# Designing a nanobody against a Variovorax HicB family protein

The target is a HicB family protein from Variovorax: MRHSQKHRGKTIVVHARHREHRHGYAWTYSVEELPAIAGCGITGDDPGAREIALRQAMCAARRAIDQLDEARIPPGGGTPGLAMG

The starting nanobody, numbered sequentially along its chain: QVQLQESGGGLVQAGGSLRLSCAASGNIDSNYSLGWYRQAPGKEREFVAGISSKGTLYADSVKGRFTISRDNAKNTVYLQMNSLKPEDTAVYYCAAYDRREFEFYWGQGTQVTVSS

The two are predicted to dock like this:
């Protein structure tokens, strides 16, 4: 499942796929204008897990973009929201 | 299908340098983003540096000290790590992301330890 959204002039692309063996969803994000950055993560099997995965991917992507756009003023931390499965 | 193998990790004194290599097997075209991630004990894996057809990106904590590069003929990505600090100690992972198929591929990791 693919979804896209604009954030601060960047195009976020998120994807969620049901995991083999039926244990939740794997998600990814990328940024079209900054393809060097991407992230991934996993959800459980709870009801609505696919929508949760898409929201998590979108949230992680926005955080990654916000961190890069703040390079003029050093942020206090934060990294792309990459959750390893 | 892409397979990644990291090398070049080790023990180094603070202020020293290391060069990590990531050899890729398989076809890596312009739809792939390649990068380095690291995970210190008790912490989440974090982005270090990435490279794609549109250029490079670095985490703020490594800008000016680390350089990512790619040798397309050797199908290899490098991370030159200069001015190393104890807080750079981590397992470093190479990753490839296929933006067409939405697939991540990971290496096994290489340990970098920076002593005071």
């Amino acid at each position: 499942m693919r979804h896209s959204q604009k954030h601060r002039g960047k195009t976020i692309v998120v994807h969620a796929r049901h995991r083999e063996h039926r244990h939740g969803y794997a998600w990814t994000y990328s940024v079209e204008e900054l393809p060097a950055i991407a992230g991934c993560g996993i959800t459980g099997d709870d009801p609505g897990a696919r929508e949760i995965a898409l929201r998590q991917a979108m949230c992680a992507a926005r955080r990654a973009i916000d961190q890069l756009d703040e390079a003029r003023i050093p942020p206090g931390g934060g990294t792309p929201g990459l959750a390893m499965g | 299908q892409v397979q990644l193998q990291e090398s070049g990790g080790g023990l180094v004194q603070a202020g020293g340098s290391l060069r990590l290599s990531c050899a890729a097997s398989g076809n890596i075209d312009s739809n792939y983003s390649l990068g380095w991630y690291r995970q210190a004990p008790g912490k989440e894996r974090e982005f270090v540096a990435g490279i794609s057809s549109k250029g490079t990106l670095y985490a703020d904590s490594v800008k000016g000290r680390f350089t990512i590069s790619r040798d397309n003929a050797k199908n290899t990505v490098y991370l030159q790590m200069n001015s190393l600090k104890p807080e750079d100690t981590a397992v470093y992972y190479c990753a490839a992301y296929d933006r067409r198929e939405f697939e991540f591929y990971w290496g096994q990791g290489t340990q970098v330890t920076v002593s005071s």

Every structure and binding outcome below comes from prediction, and none has been measured.

## Trial 1: S52Y

Problem: Does S52Y, in CDR2, make the starting nanobody a weaker predicted binder?

Solution: Yes, it is predicted to be weaker. The binder's small S52 rests against target P35, and with tyrosine there the complex can no longer be modelled with confidence. The ring probably needs more room than this target loop allows. The starting design remains the template, meaning the best design so far, on which each replacement is made.

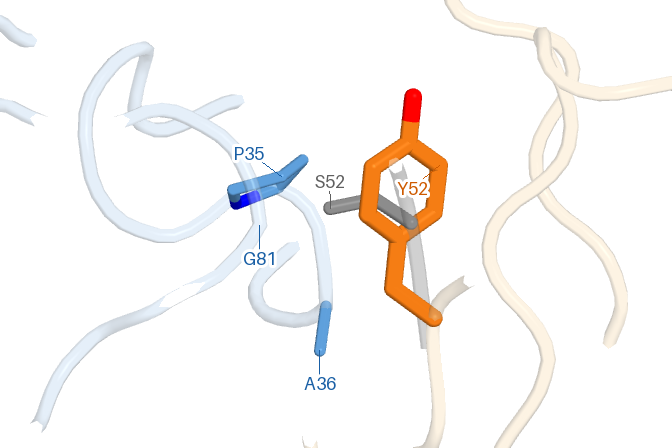
S52Y near target P35, A36 and G81, with the old side chain in gray, the new one in orange and target residues in blue. Only one of the repeated predictions is pictured each time, with dashes for its possible hydrogen bonds; the text goes by what most predictions agree on, which may be fewer bonds.

## Trial 2: R99H

Problem: Does R99H, in CDR3, undermine the template's predicted binding?

Solution: No, it improves predicted binding. Binder R99 only lies against target P35, whereas histidine keeps that contact and adds a hydrogen bond to the proline's backbone. A compact ring may position a donor better than a long, flexible arginine does.

The pose also shifts. Binder D60 gains a backbone-to-backbone hydrogen bond with target Q67, and binder K63 meets target D69 and forms a salt bridge with it, while binder F102 leaves target R2. The gain may owe something to this wider rearrangement. R99H joins the template.

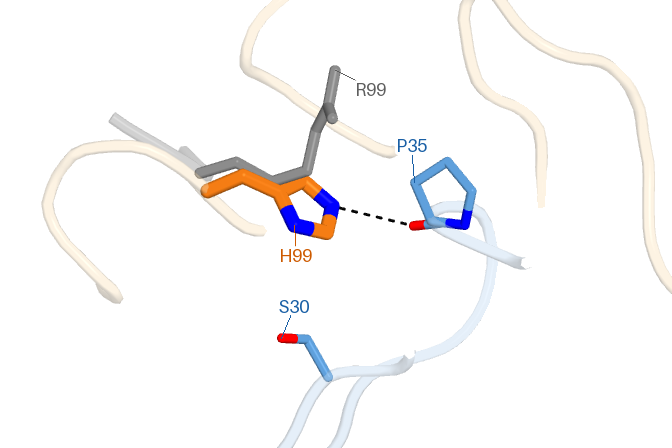
R99H near target S30 and P35, with the old binder laid onto the new pose.

## Trial 3: Y97L

Problem: Is the CDR3 variant Y97L predicted to bind worse than the template?

Solution: Yes, it is predicted to be far worse. Binder Y97 lies across target T28, S30 and A38 and hydrogen-bonds to T28. The leucine variant has no reliable placement on the target. Leucine offers neither a broad, flat ring nor a hydroxyl, and either loss could matter against this target strand. The template keeps Y97.

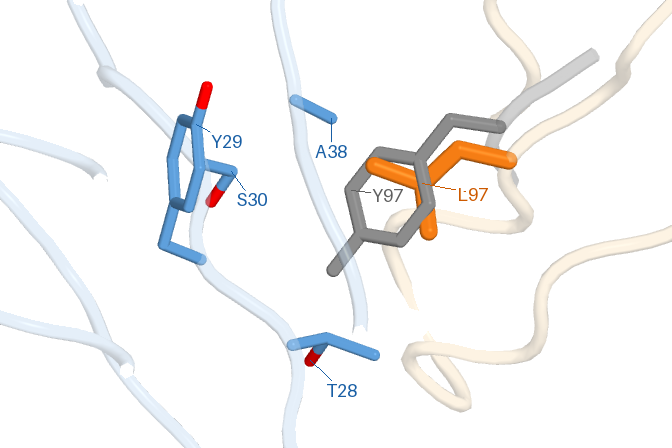
Y97L beside target T28, Y29, S30 and A38.

## Trial 4: G55E

Problem: Which way does predicted affinity move with G55E, in CDR2?

Solution: It stays about where it is. Binder G55 only grazes target A36, while glutamate lies along target L34, P35 and A36 and hydrogen-bonds to the A36 backbone. Elsewhere, a hydrogen bond from the backbone of binder F102 to target R17 disappears. The gains and the loss may roughly cancel, and G55E is not carried forward.

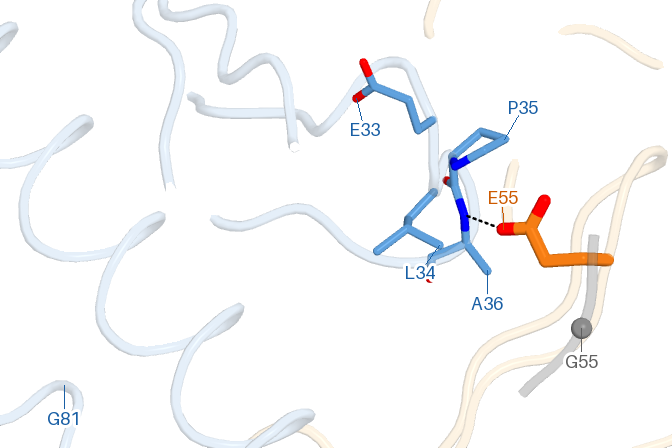
G55E beside target E33, L34, P35 and A36.

## Trial 5: S33G

Problem: Would S33G, in CDR1, be expected to make the nanobody a weaker binder?

Solution: Yes, predicted binding weakens. Binder S33 hydrogen-bonds to the backbone of target P35 and touches target A36. Glycine has no side chain for either job, and the variant's position on the target becomes uncertain. The serine hydroxyl probably helps pin CDR1 to this loop, so S33 stays.

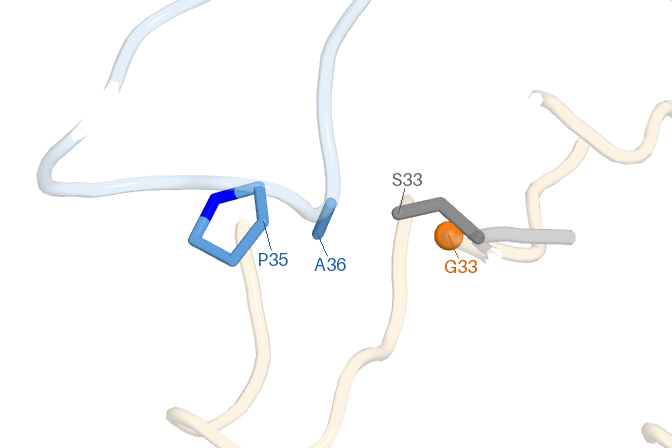
S33G next to target P35 and A36.

## Trial 6: G55L

Problem: Does G55L, in CDR2, undermine the template's modelled hold on the target?

Solution: Yes, severely. In place of glycine's faint contact with target A36, leucine yields no convincing complex. Size alone is an unlikely cause, because glutamate fits here. A branched, wholly nonpolar side chain may be a poor match for a loop that presents polar backbone groups. The template is unchanged.

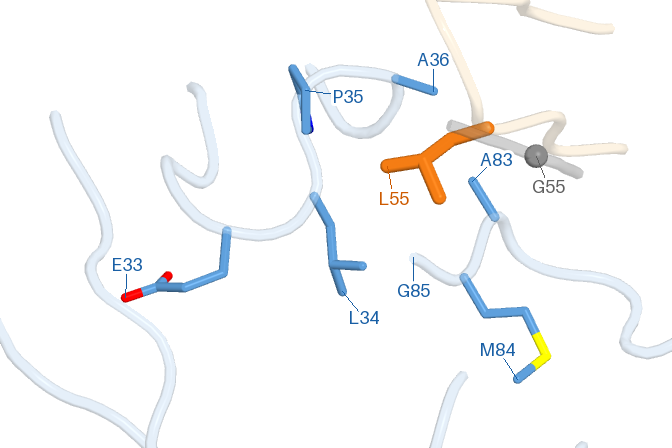
G55L with target E33 to A36 and A83 to G85.

## Trial 7: S33D

Problem: Is the CDR1 variant S33D a worse predicted binder than the template?

Solution: Yes, by a wide margin. Serine's hydrogen bond to target P35 and its contact with target A36 give way to a complex too uncertain to interpret. A proline backbone offers only an acceptor, its carbonyl oxygen. Serine can donate to it, but charged aspartate, like glycine, has no side-chain donor. Aspartate also brings a negative charge near that oxygen, which may explain its larger penalty. S33 is retained.

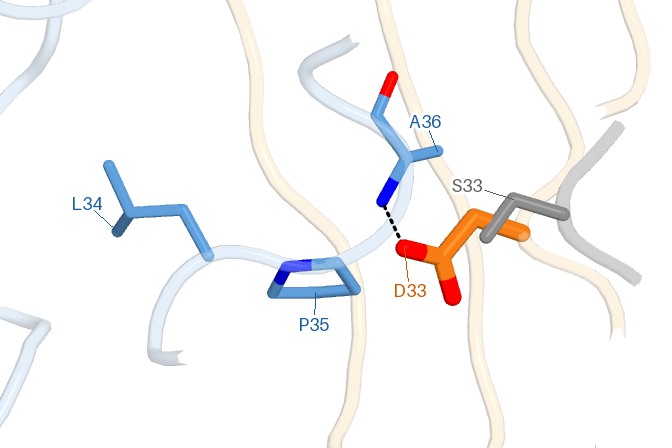
S33D next to target L34, P35 and A36.

## Trial 8: G50T

Problem: In which direction does G50T, in CDR2, take the computed affinity?

Solution: Sharply downward. Binder G50 only brushes target A36, yet the threonine variant finds no dependable binding arrangement. Glycine may be valuable here for the space it leaves, or for a backbone shape that other residues resist. The template keeps G50.

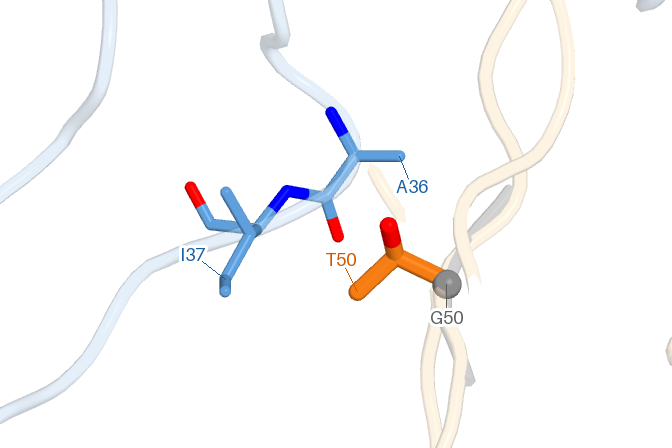
G50T near target A36 and I37, with the variant laid onto the earlier design's pose.

## Trial 9: A59F

Problem: Might A59F, in CDR2, make the nanobody a weaker predicted binder?

Solution: No, it is in fact predicted to be far stronger. Binder A59 hardly reaches target Q67, whereas phenylalanine settles against target A64, Q67 and L68, where a helix runs into a loop. The ring probably buries nonpolar surface that alanine leaves uncovered. Binder K63 loses its packing against target D69, but the gain evidently outweighs this. A59F joins R99H in the template.

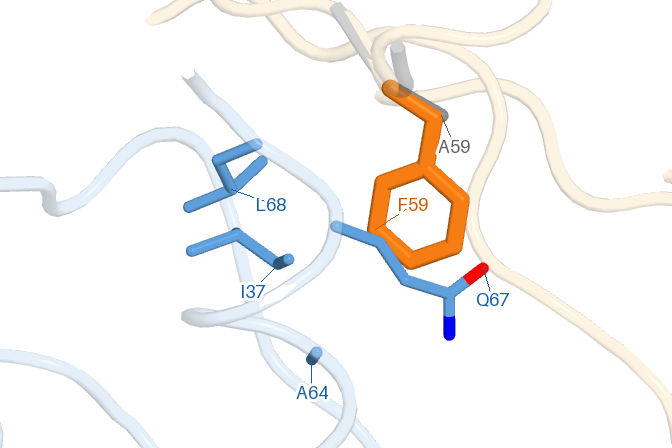
A59F among target I37, A64, Q67 and L68.

## Trial 10: F104Y

Problem: Does F104Y, in CDR3, undercut what the template is predicted to do well?

Solution: Yes, predicted binding suffers greatly. Binder F104 covers target A38, G39 and C40, small residues that let a ring come close to the backbone. With tyrosine, no trustworthy pose emerges. The only addition is a hydroxyl, which suggests that the ring's tip has no spare room or no partner for a buried polar group. F104 stays.

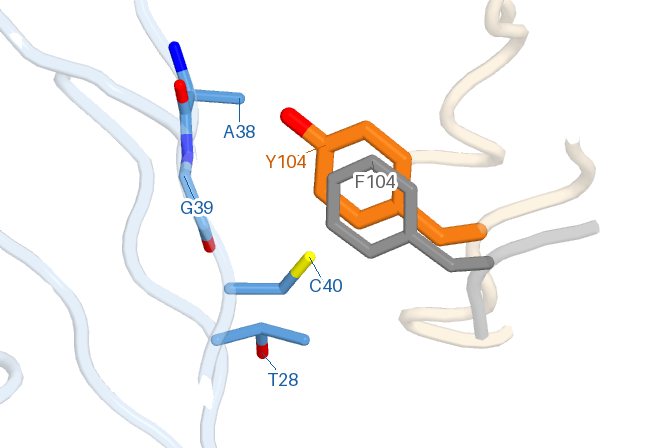
F104Y beside target T28, A38, G39 and C40.

## Trial 11: G50D

Problem: Is the CDR2 variant G50D expected to bind worse than the template?

Solution: Yes, it is expected to be much worse. Glycine's marginal contact with target A36 again gives way to an unresolved complex. Burying a charge could add to the cost, but neutral threonine also fares badly, so the simpler inference is that this site has little tolerance for a side chain. G50 is kept.

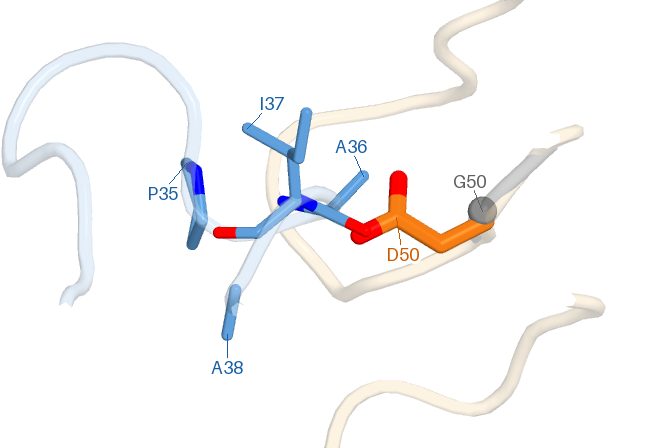
G50D near target P35 to A38, with the variant laid onto the earlier design's pose.

## Trial 12: F59L

Problem: Where does predicted affinity go with F59L, in CDR2?

Solution: It goes down. Binder F59 spans target A64, Q67 and L68, but leucine retains only Q67. Both side chains are hydrophobic, so the reach and flat face of the ring seem to be what suits this patch. The template keeps F59.

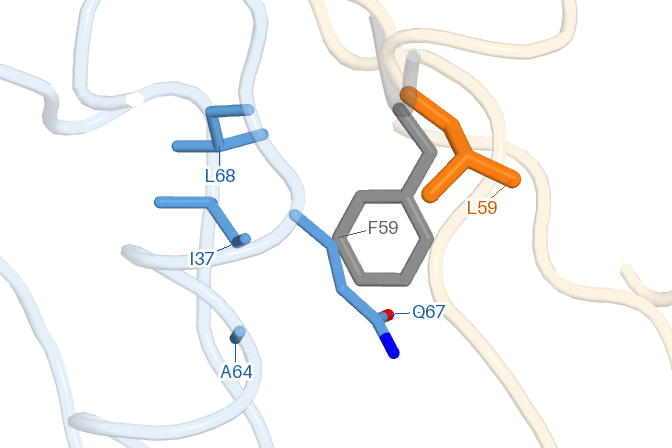
F59L among target I37, A64, Q67 and L68.

## Trial 13: G55D

Problem: Does G55D, in CDR2, leave the nanobody a weaker predicted binder?

Solution: No, a stronger one. Where glycine scarcely meets target A36, aspartate contacts target L34, P35, A36 and P74 and hydrogen-bonds to the A36 backbone. Binder Y58 also gains a backbone-to-backbone hydrogen bond with target D69, and binder K63 rests against that residue again.

Both acidic replacements at position 55 make a hydrogen bond that leucine's side chain cannot. The shorter aspartate may do so while letting the rest of CDR2 sit closer to the target. G55D enters the template alongside A59F and R99H.

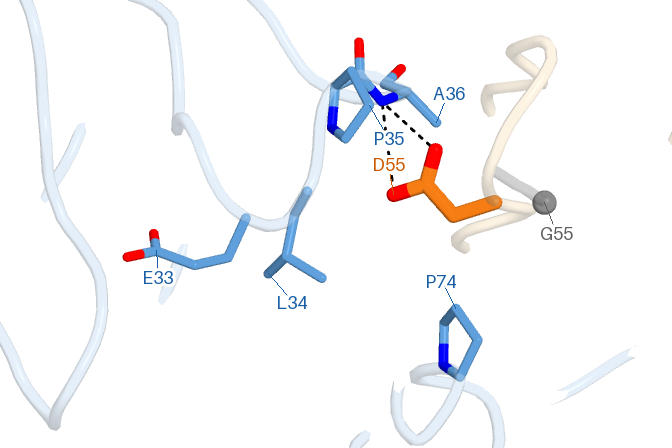
G55D near target E33 to A36 and P74, with the old binder laid onto the new pose.

## Trial 14: F102P

Problem: Does F102P, in CDR3, erode the template's computed binding?

Solution: Yes, it does. Phenylalanine and proline both touch target H15, so the local contacts do not explain the drop. Farther away, binder Y97 gains contact with target S30, while binder Y58 loses its backbone hydrogen bond with target D69. Proline's constrained backbone may subtly alter how the nanobody sits. F102 stays.

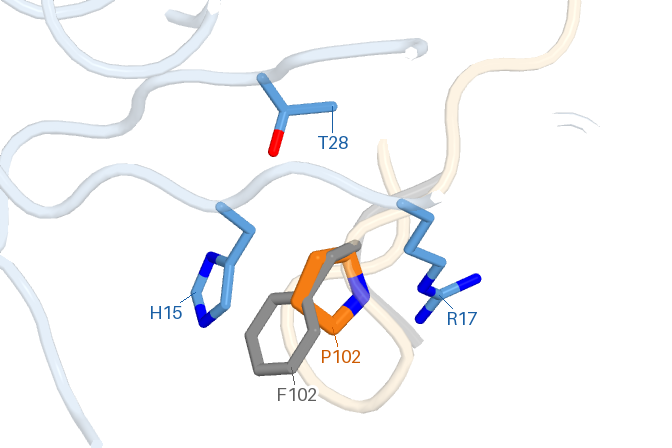
F102P beside target H15, R17 and T28.

## Trial 15: D55E

Problem: Is the CDR2 variant D55E modelled as a worse binder than the template?

Solution: Yes, it is modelled as worse. Glutamate preserves aspartate's contacts with target L34, P35 and A36, including the hydrogen bond to the backbone, but loses target P74. The charge is the same, so the extra methylene group probably makes for a looser fit. This agrees with trial 4, where glutamate only matches glycine. D55 is retained.

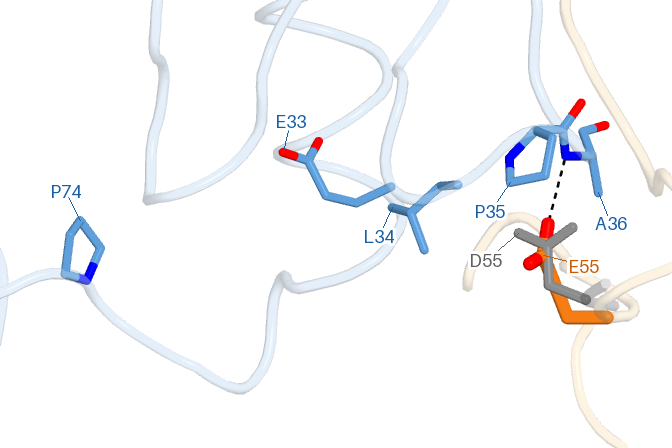
D55E near target E33 to A36 and P74.

## Trial 16: K54G

Problem: Which way does K54G, in CDR2, move the expected affinity?

Solution: Downward. Binder K54 leans on target P35, and glycine makes no consistent contact in its place. The neighbouring binder residue D55 also loses its packing against target L34 and P35 and its hydrogen bond to target A36. A new salt bridge between binder E44 and target R63 does not make up the difference. Glycine may loosen the turn that positions D55, and the template keeps K54.

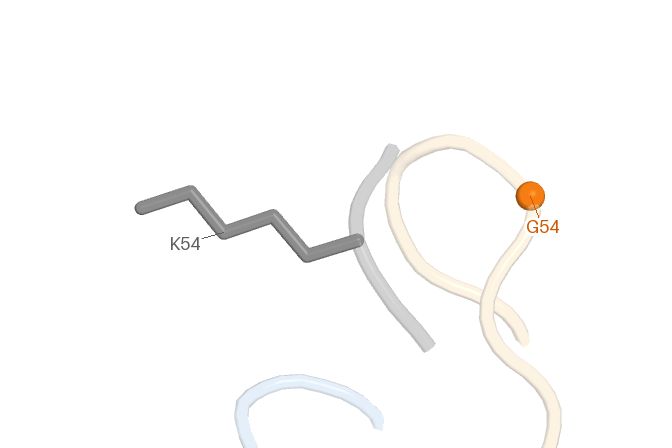
K54G with the old binder laid onto the new pose and no target residue close enough to be drawn.

## Trial 17: F59A

Problem: Would F59A, in CDR2, make the template a weaker predicted binder?

Solution: Yes, a far weaker one. The ring's contacts with target A64, Q67 and L68 shrink to a glancing touch on L68, and the pose shifts. Binder Y58 and D60 lose their backbone hydrogen bonds with target D69 and Q67, respectively, and binder K63 no longer rests on target D69. The ring appears to anchor this whole stretch of the binder, so F59 stays.

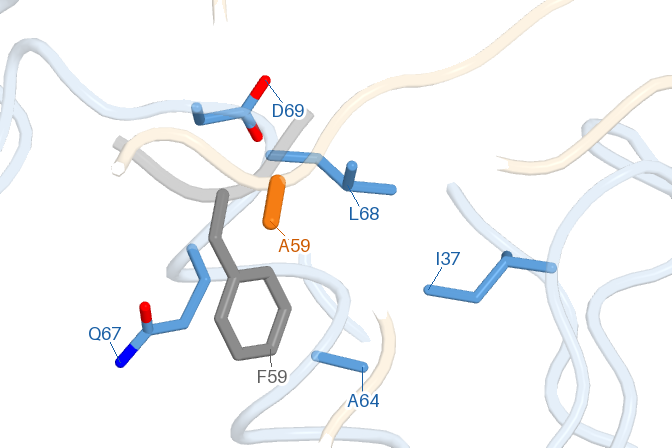
F59A among target I37, A64, Q67, L68 and D69.

## What the predictions favor

The best design carries G55D/A59F/R99H. Its interface is modelled with confidence, and it is predicted to bind far better than the starting nanobody.

Its sequence is: QVQLQESGGGLVQAGGSLRLSCAASGNIDSNYSLGWYRQAPGKEREFVAGISSKDTLYFDSVKGRFTISRDNAKNTVYLQMNSLKPEDTAVYYCAAYDHREFEFYWGQGTQVTVSS

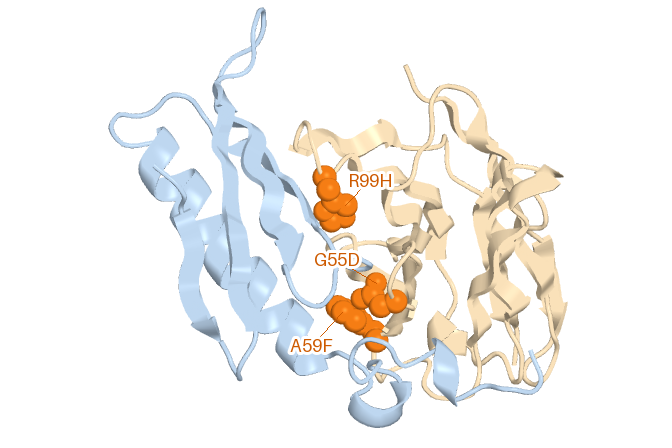
The whole final complex, with the target in pale blue, the binder in pale orange and the side chains that differ from the start as orange spheres.

Along the target loop from L34 to A38, the predictions favor compact polar side chains that hydrogen-bond to the backbone. Binder S33 and H99 engage target P35, and binder D55 engages target A36, apparently with support from its neighbour K54. Close by, the binder does best with glycine at 50 and a small serine at 52.

On either side of that loop, the predictions favor aromatic rings. Binder F59 covers target A64, Q67 and L68 and gives the only large single gain, with backbone hydrogen bonds from binder Y58 and D60 flanking it. Binder Y97 and F104 together cover target T28 and A38 to C40. The modelled interface also includes a hydrogen bond from binder Y37 to target A38, packing of binder F47 and L57 around target I37, and a salt bridge from binder E103 to target R17, although no trial tests these.

The predictions argue against added bulk at binder positions 50 and 52, glycine or aspartate at 33, glycine at 54 and proline at 102. They also disfavor trading the rings at 59 and 97 for smaller aliphatic side chains, or placing leucine at 55. Even close chemical relatives need care: aspartate is favored over glutamate at 55, and phenylalanine is strongly favored over tyrosine at 104.